Client: How does a small protein grip a patch where exposed hydrocarbon lies between charges of both signs? That is the problem on this Microbacterium GNAT family N-acetyltransferase, and the binder has 72 residues.

Target: MTIALSRPSIDLFDSWAAAVAEFEGGHIDGGGIEKGFVPDRAAGEAIVEKAALYATPGAELPEGHVPCDYYWITEGDHVVGFLSFRRELNDHLRRFGGHIGYSVIPTRRREGIVREALRLMLRAAKADGYDRVMLTCDDDNIGSICTIEGAGGELEDVIDAPEAGQPLVRRYWIDVSGTRLAGS

Starting minibinder: MSKEKAKRLFRELVLDNPERRKEFGENLEDYADDLGLTEDEMLEAIKEEMKEQGVDLEDYLEDFGEFKEKLQ

Predicted complex (target, then binder):
Amino acid sequence: MTIALSRPSIDLFDSWAAAVAEFEGGHIDGGGIEKGFVPDRAAGEAIVEKAALYATPGAELPEGHVPCDYYWITEGDHVVGFLSFRRELNDHLRRFGGHIGYSVIPTRRREGIVREALRLMLRAAKADGYDRVMLTCDDDNIGSICTIEGAGGELEDVIDAPEAGQPLVRRYWIDVSGTRLAGS
Amino acid sequence: MSKEKAKRLFRELVLDNPERRKEFGENLEDYADDLGLTEDEMLEAIKEEMKEQGVDLEDYLEDFGEFKEKLQ
């Protein structure tokens, strides 16, 4: 099995749409997609265009938005998940969002896809000159906690969420400057 | 590393939070995968941590639901 972080491409539209549909309108971390999103052709073209814009050095972005690399996690020609890398941390991202968001389609869990996708992204971040990368998750999300800690995450702290009634937010840093995840 | 991390997370997220034990048990295989462990490696880590904490397995079995069978 070969997992890759692929740039969004309309050539993969059918697989992308099927992957989005598996979330049944729920939240998709790393997808660049709003809740309730309908993955029709026009939406797919818009996502590809957005991804190209946000990846372009020096591009003019909406106020408050940051440069971001949107990836589709692929196995061959099949989209099996999503990952985004925000190249800068604005105030909101530094508090609550971190550098990386990711998800894997429900039917492909338990195959190590997230772990491998994260490994690939961290290697790329090191190559791009980052010393460390920030990730966050809800304090009650054991799965995300395990994923981040398994990738070498060190807990910074646990803080209040931006809105009342939401779970506390765990903030993690992964050091990529030295010997990072050997074989993880 | 992964085994010691699994033991700490089990203690902190599960043993210290009774309300999470059922959900943890129902998703054990997924959480092991997230840590880069097989299910058997995760079960071994859990049993070791319970022993180190002096926890009697029988006192906790019902909290873990279907997971309890794998601990036996």
């Amino acid at each position: 099995m070969t997992i890759a972080l692929s740039r969004p491409s309309i050539d993969l539209f059918d697989s992308w749409a099927a992957a989005v549909a598996e979330f049944e309108g729920g939240h998709i971390d790393g997808g660049g997609i709003e809740k309730g999103f309908v993955p029709d052709r026009a939406a797919g073209e818009a996502i590809v265009e957005k991804a190209a814009l946000y990846a372009t050095p020096g591009a003019e972005l909406p106020e408050g938005h940051v440069p971001c690399d949107y990836y589709w996690i692929t196995e061959g020609d099949h989209v099996v998940g999503f990952l985004s890398f925000r190249r800068e941390l604005n105030d909101h991202l530094r508090r609550f969002g971190g550098h990386i968001g990711y998800s894997v389609i429900p039917t492909r869990r338990r195959e190590g896809i997230v772990r491998e996708a994260l490994r690939l992204m961290l290697r790329a971040a090191k190559a791009d000159g980052y010393d460390r990368v920030m990730l966050t998750c809800d304090d009650d999300n054991i799965g995300s906690i395990c994923t981040i800690e398994g990738a070498g995450g060190e807990l910074e702290d646990v803080i209040d969420a931006p809105e009342a009634g939401q779970p506390l937010v765990r903030r993690y840093w992964i050091d990529v400057s030295g010997t990072r995840l050997a074989g993880s | 590393m992964s085994k010691e991390k699994a033991k700490r997370l089990f203690r902190e997220l599960v043993l210290d939070n009774p309300e999470r034990r059922k959900e943890f048990g129902e998703n054990l295989e997924d959480y092991a995968d997230d840590l880069g462990l097989t299910e058997d490696e995760m079960l071994e880590a859990i049993k070791e941590e319970m022993k180190e904490q002096g926890v009697d397995l029988e006192d906790y079995l019902e909290d873990f639901g279907e997971f309890k069978e794998k601990l036996q």

Consultant: A target helix presents Ile142, Ile145, Cys146 and Glu149, with Arg110, Arg115 and Asp139 nearby. Residues numbered above 100 are always the target's, the rest the binder's. All structures and binding effects here are computed, not measured. Each trial is compared with the best design so far, the reference.

Client: Up, down or flat: how does p.Arg8Lys/p.Asp30Trp affect predicted binding?

Consultant: Far down. Arg8 in the first helix pairs with target Glu149, and Asp30 in the second with Arg110. Lysine keeps its charge while tryptophan swaps charge for bulk, but no reliable complex emerges to separate their effects.

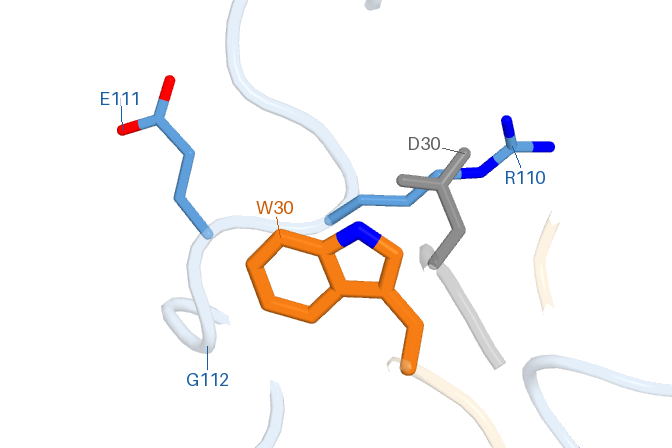
Position 30 with p.Asp30Trp near target Arg110, showing the old side chain gray, the new orange and target residues blue. Each close-up shows one of several predicted models, with close polar atoms joined by dashes; the text counts only contacts that most of the models share.

Client: Tell me what p.Leu13Asn/p.Tyr31Pro/p.Gly36His does to predicted affinity.

Consultant: Lowers it sharply, leaving the placement uncertain. Leu13 and Tyr31, from the first and second helices, both cover target Ile142, while loop residue Gly36 grazes Arg115. Asparagine removes hydrocarbon and proline may disrupt the helix; either could contribute.

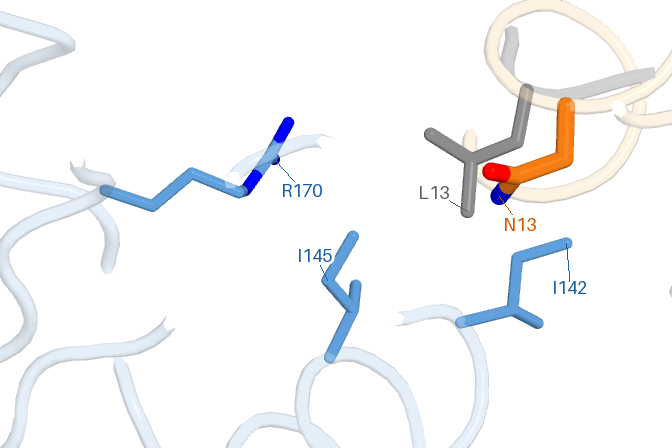
The p.Leu13Asn site with target Ile142 and Ile145.

Client: True or false: p.Asp30Trp/p.Leu35Arg is expected to outperform the reference.

Consultant: False, it falls far short, with no dependable model. Asp30 again gives up its charge, and arginine replaces a second-helix leucine resting on target Cys146, plausibly a poor place for a charge.

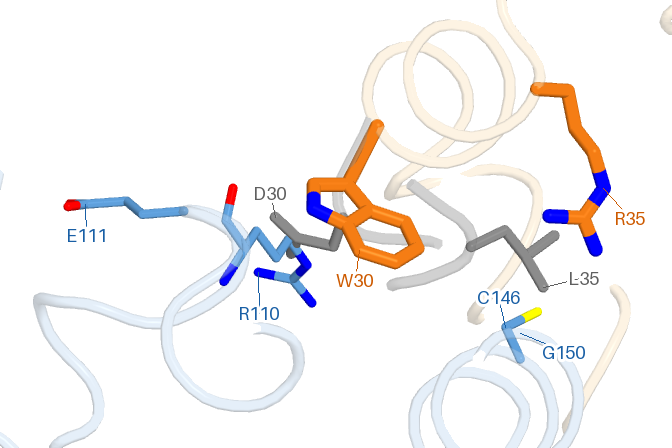
Mutations p.Asp30Trp/p.Leu35Arg with target Arg110 and Cys146.

Client: Up, down or flat for p.Glu29Leu?

Consultant: Predicted flat. This second-helix position loses its salt bridge to target Arg110, which leucine only brushes, and Leu13 slips off Ile142. That bridge seems dispensable, perhaps because Asp30 also pairs with the arginine.

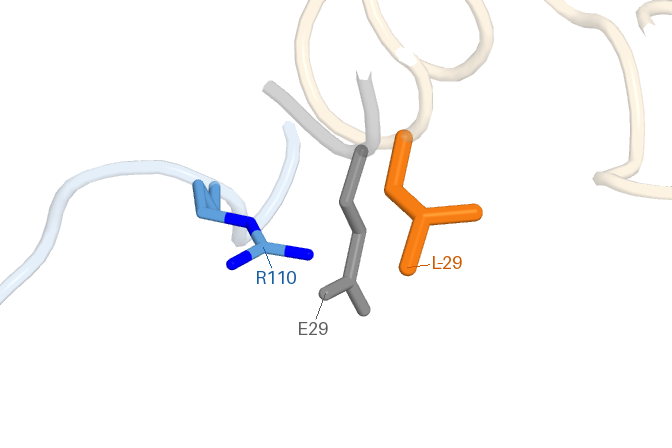
The p.Glu29Leu site with target Arg110.

Client: What does p.Lys5Met do to modelled affinity?

Consultant: Leaves it about unchanged. In the first helix, Lys5 hydrogen-bonds to the backbone of target Glu149. Methionine cannot, but lies against Glu149 and Gly150, possibly compensating. Leu13 and Asp34 lose some packing.

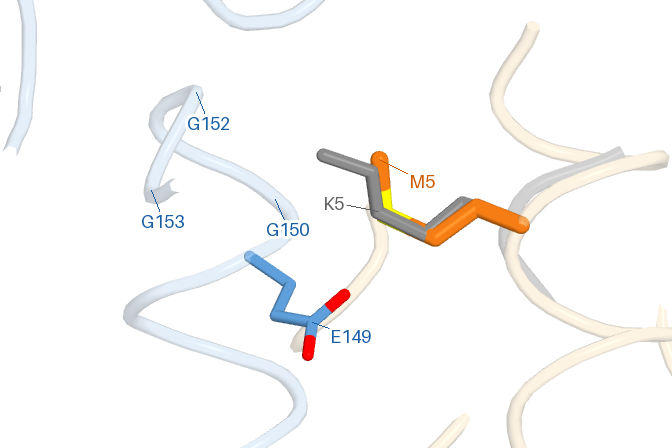
Mutation p.Lys5Met beside target Glu149 and Gly150.

Client: True or false: p.Leu13Tyr/p.Arg20Glu/p.Glu23Ser should beat the reference.

Consultant: False, it is predicted far weaker and cannot be placed reliably. Tyrosine may crowd Leu13's spot on the target isoleucines. In the second helix, glutamate replaces Arg20's bridge to Asp139 with potential repulsion; Glu23 only skims Ile142.

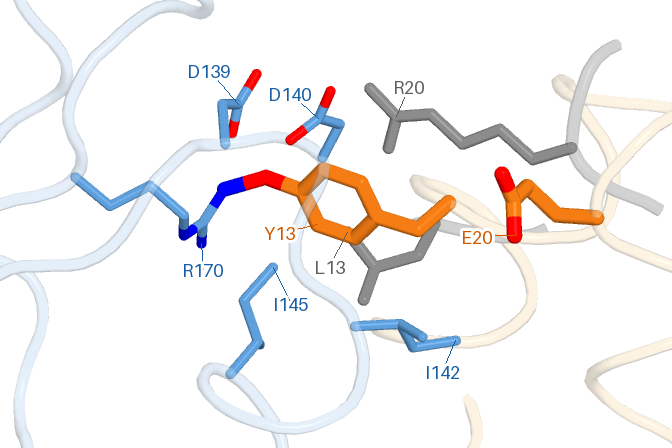
Mutations p.Leu13Tyr/p.Arg20Glu near target Asp139, Ile142 and Ile145.

Client: Which way does p.Lys5Arg/p.Asp33Gln/p.Asp34Ile move binding?

Consultant: It is flat in the prediction. Arg5 keeps the bond to target Glu149 and reaches Gly150. In the second helix, Gln33 loses aspartate's Arg115 salt bridge and its Arg110 and Gly112 contacts, retaining a backbone bond to Arg115. Ile34 still touches Cys146 and Thr147, without the hydrogen bond. Gains and losses may cancel.

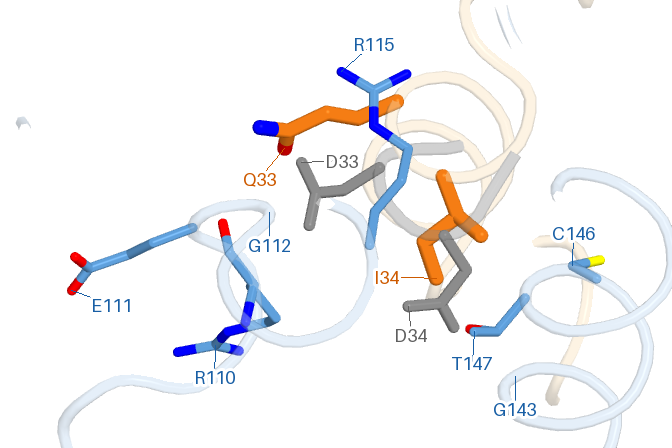
Mutations p.Asp33Gln/p.Asp34Ile with target Arg115, Cys146 and Thr147.

Client: Tell me the effect of p.Asn17Arg on affinity.

Consultant: It raises predicted affinity and becomes the reference. Neither side chain at this loop position touches the target consistently, so contacts do not explain the gain.

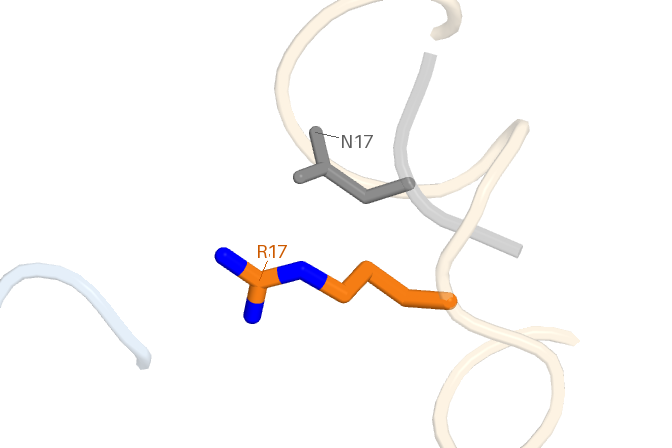
The p.Asn17Arg site, with no target residue close enough to draw.

Client: True or false: p.Leu9Met/p.Tyr31Asn/p.Asp33Gly is predicted to do better still.

Consultant: False, it underperforms. First-helix Met9 keeps target Ile145 and trades Glu149 for Cys146. Asn31 retains Cys146 but loses the ring's contact with Ile142 and Gly143, a plausible cost. Position 33 only grazes Arg115 before and after, and Arg8 approaches the similarly charged Arg170.

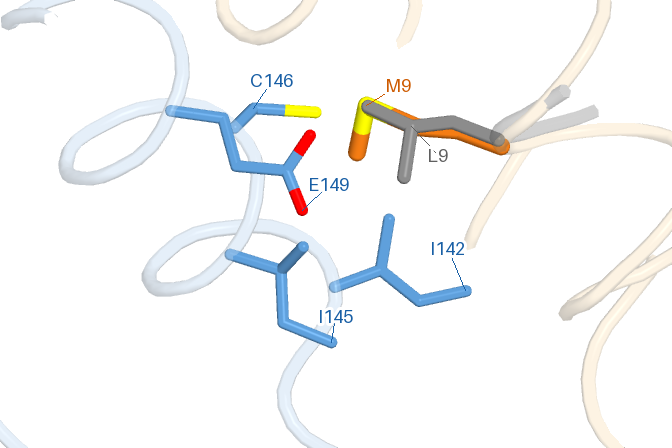
Mutation p.Leu9Met among target Ile145, Cys146 and Glu149.

Client: Up, down or flat with p.Leu9Tyr/p.Glu12Gln?

Consultant: Predicted far down, without a trustworthy complex. Tyrosine may be too large for Leu9's place against target Ile145 and Glu149, though Gln12 also removes a first-helix negative charge near Arg170.

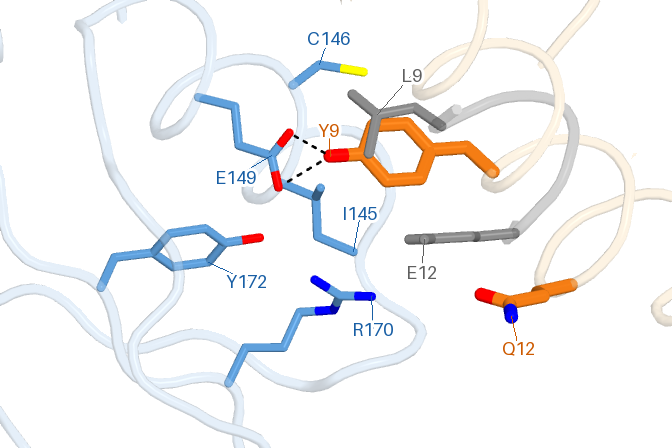
Mutations p.Leu9Tyr/p.Glu12Gln near target Ile145, Glu149 and Arg170.

Client: What does p.Arg8Lys/p.Asn27Val do to expected affinity?

Consultant: Lowers it greatly, and the docking becomes unclear. Valine cannot make second-helix Asn27's hydrogen bond to target Arg110, and lysine may pair less well with Glu149. Neither is tested alone.

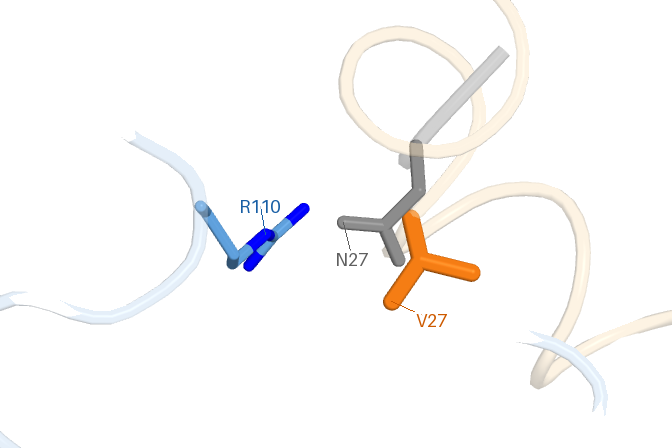
The p.Asn27Val site with target Arg110.

Client: True or false: p.Leu13His would outperform the reference.

Consultant: False, it is predicted to be far worse. Histidine keeps target Ile145 and adds Ile142, but Leu9 shifts from Ile145 and Glu149 to Ile142, and Lys5 loses packing against Glu149. The polar ring apparently unsettles the first helix's fit.

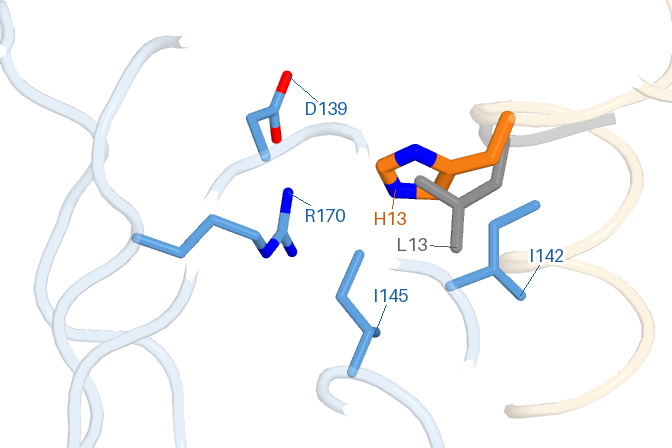
Mutation p.Leu13His with target Ile142 and Ile145.

Client: Is p.Asn27Asp/p.Asp34Lys up, down or flat?

Consultant: Flat, as modelled. Asp27 turns the hydrogen bond with target Arg110 into a salt bridge. Lys34 gives up Asp34's bonds to Arg115 and Thr147 but lies along Gly143, Cys146 and Thr147. Position 34 evidently need not be acidic in this pairing.

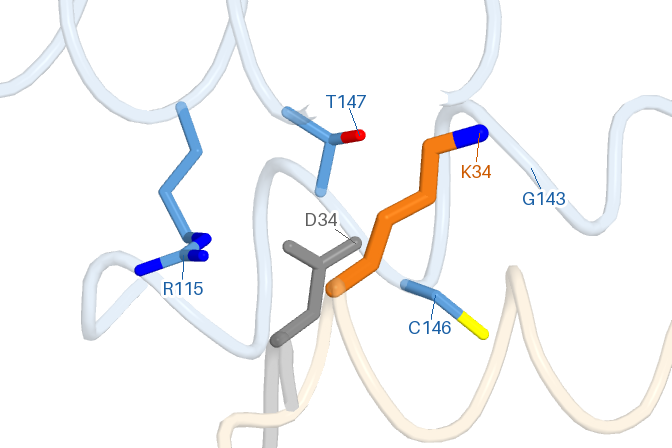
Mutation p.Asp34Lys near target Arg115, Cys146 and Thr147.

Client: Tell me how p.Lys5Ile/p.Asp34Gly changes affinity.

Consultant: Predicted affinity rises greatly, making this the reference. Ile5 rests on target Glu149 without lysine's hydrogen bond. Gly34 sheds aspartate's bonds and only skims Arg115, Cys146, Thr147 and Gly150. Removing that side chain may let the helix settle better, but the lost bonds explain no gain and neither mutation is isolated.

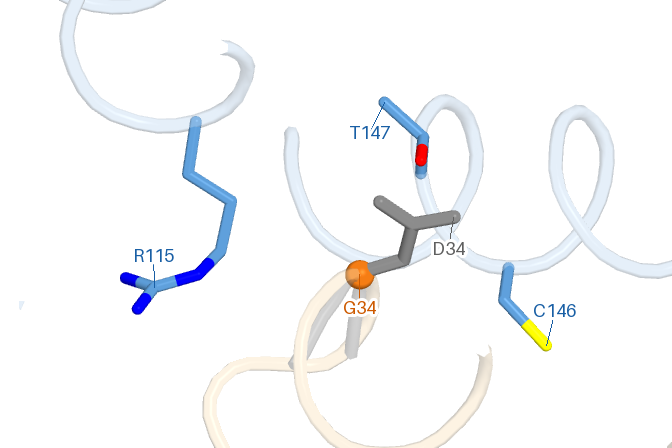
The p.Asp34Gly site near target Arg115, Cys146 and Thr147, with the old binder laid onto the new pose.

Client: True or false: p.Glu29Ile should improve on that.

Consultant: False, the two tie in the prediction. Isoleucine still leans on target Arg110 without the salt bridge, echoing leucine's result here.

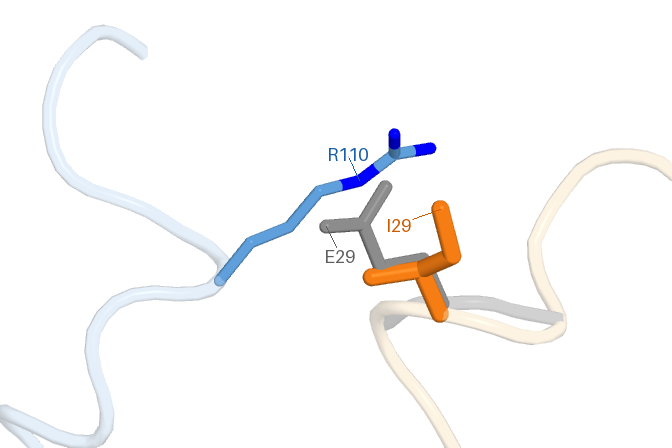
Mutation p.Glu29Ile beside target Arg110.

Client: Up, down or flat for p.Leu9Asp/p.Arg20Glu/p.Asp33Gly?

Consultant: Steeply down in the prediction, with no settled arrangement. Asp9 puts a negative charge where leucine meets target Ile145, Cys146 and Glu149. Glu20 adds another near Asp139 and Asp140. Gly33 removes a side chain that, in this reference, binds Gly112 and Arg115. Any could contribute.

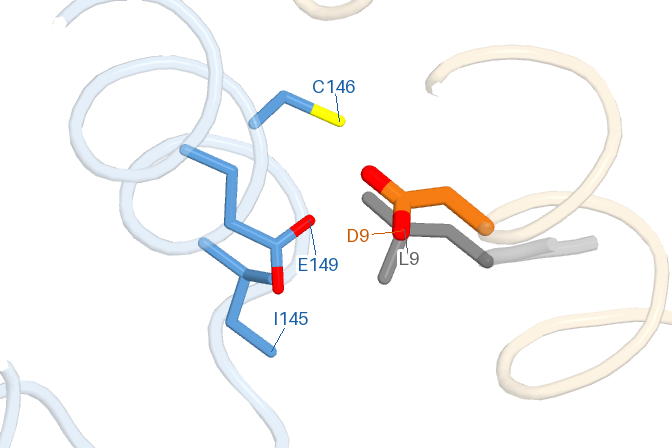
The p.Leu9Asp site with target Ile145, Cys146 and Glu149.

Client: What does p.Arg20Asn/p.Glu23Lys/p.Val55Lys do to affinity?

Consultant: Raises it, by prediction, and all three are kept. Asn20 settles against target Ile142, which arginine only brushed. Lys23 hydrogen-bonds to the backbone of Asp140, replacing a glutamate that grazed this acid. Loop position 55 makes no lasting contact either way. Leu13 regains Ile142, and Arg17 now bridges to Asp139, though close to Arg170. Better charge matching may contribute, but no mutation can take sole credit.

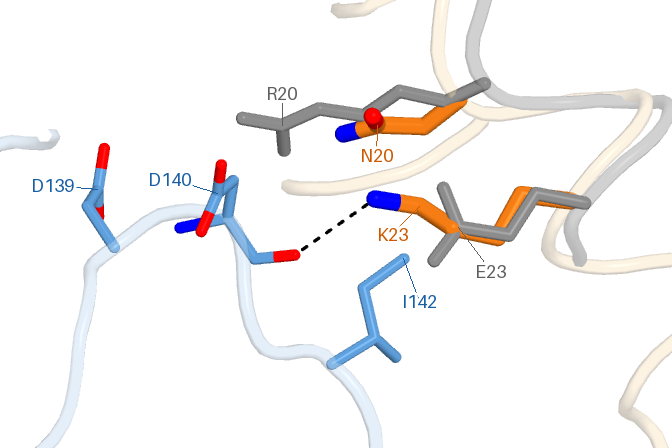
Mutations p.Arg20Asn/p.Glu23Lys with target Asp139, Asp140 and Ile142.

Client: Which design comes out best overall?

Consultant: That one, carrying p.Lys5Ile/p.Asn17Arg/p.Arg20Asn/p.Glu23Lys/p.Asp34Gly/p.Val55Lys. It is predicted to bind far better than the start, with a confidently modelled interface.

Final minibinder: MSKEIAKRLFRELVLDRPENRKKFGENLEDYADGLGLTEDEMLEAIKEEMKEQGKDLEDYLEDFGEFKEKLQ

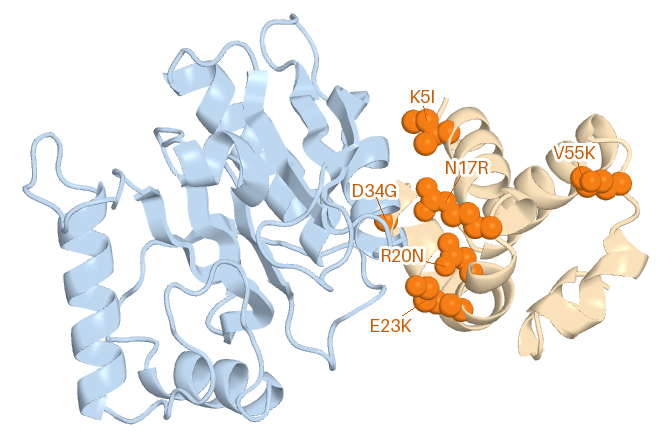
The final complex, target pale blue and binder pale orange, with side chains that differ from the start as orange spheres.

Client: So what does this target want from a binder?

Consultant: The predictions favor a largely nonpolar center: Leu9, Leu13, Tyr31 and Leu35 covering the target's Ile142, Ile145 and Cys146. Around it, they favor Arg8 opposite Glu149, Asp30 opposite Arg109 and Arg110, Asp33 at Arg115, and the positive Arg17 and Lys23 toward Asp139 and Asp140. Isoleucine at 5 with glycine at 34 does best of the combinations tried there, while position 29 tolerates losing its charge.

They disfavor histidine at 13 most directly. Polar or bulkier replacements in the center, glutamate at 20, tryptophan at 30, lysine at 8 and valine at 27 are also worth avoiding, though that evidence comes only from combined mutations.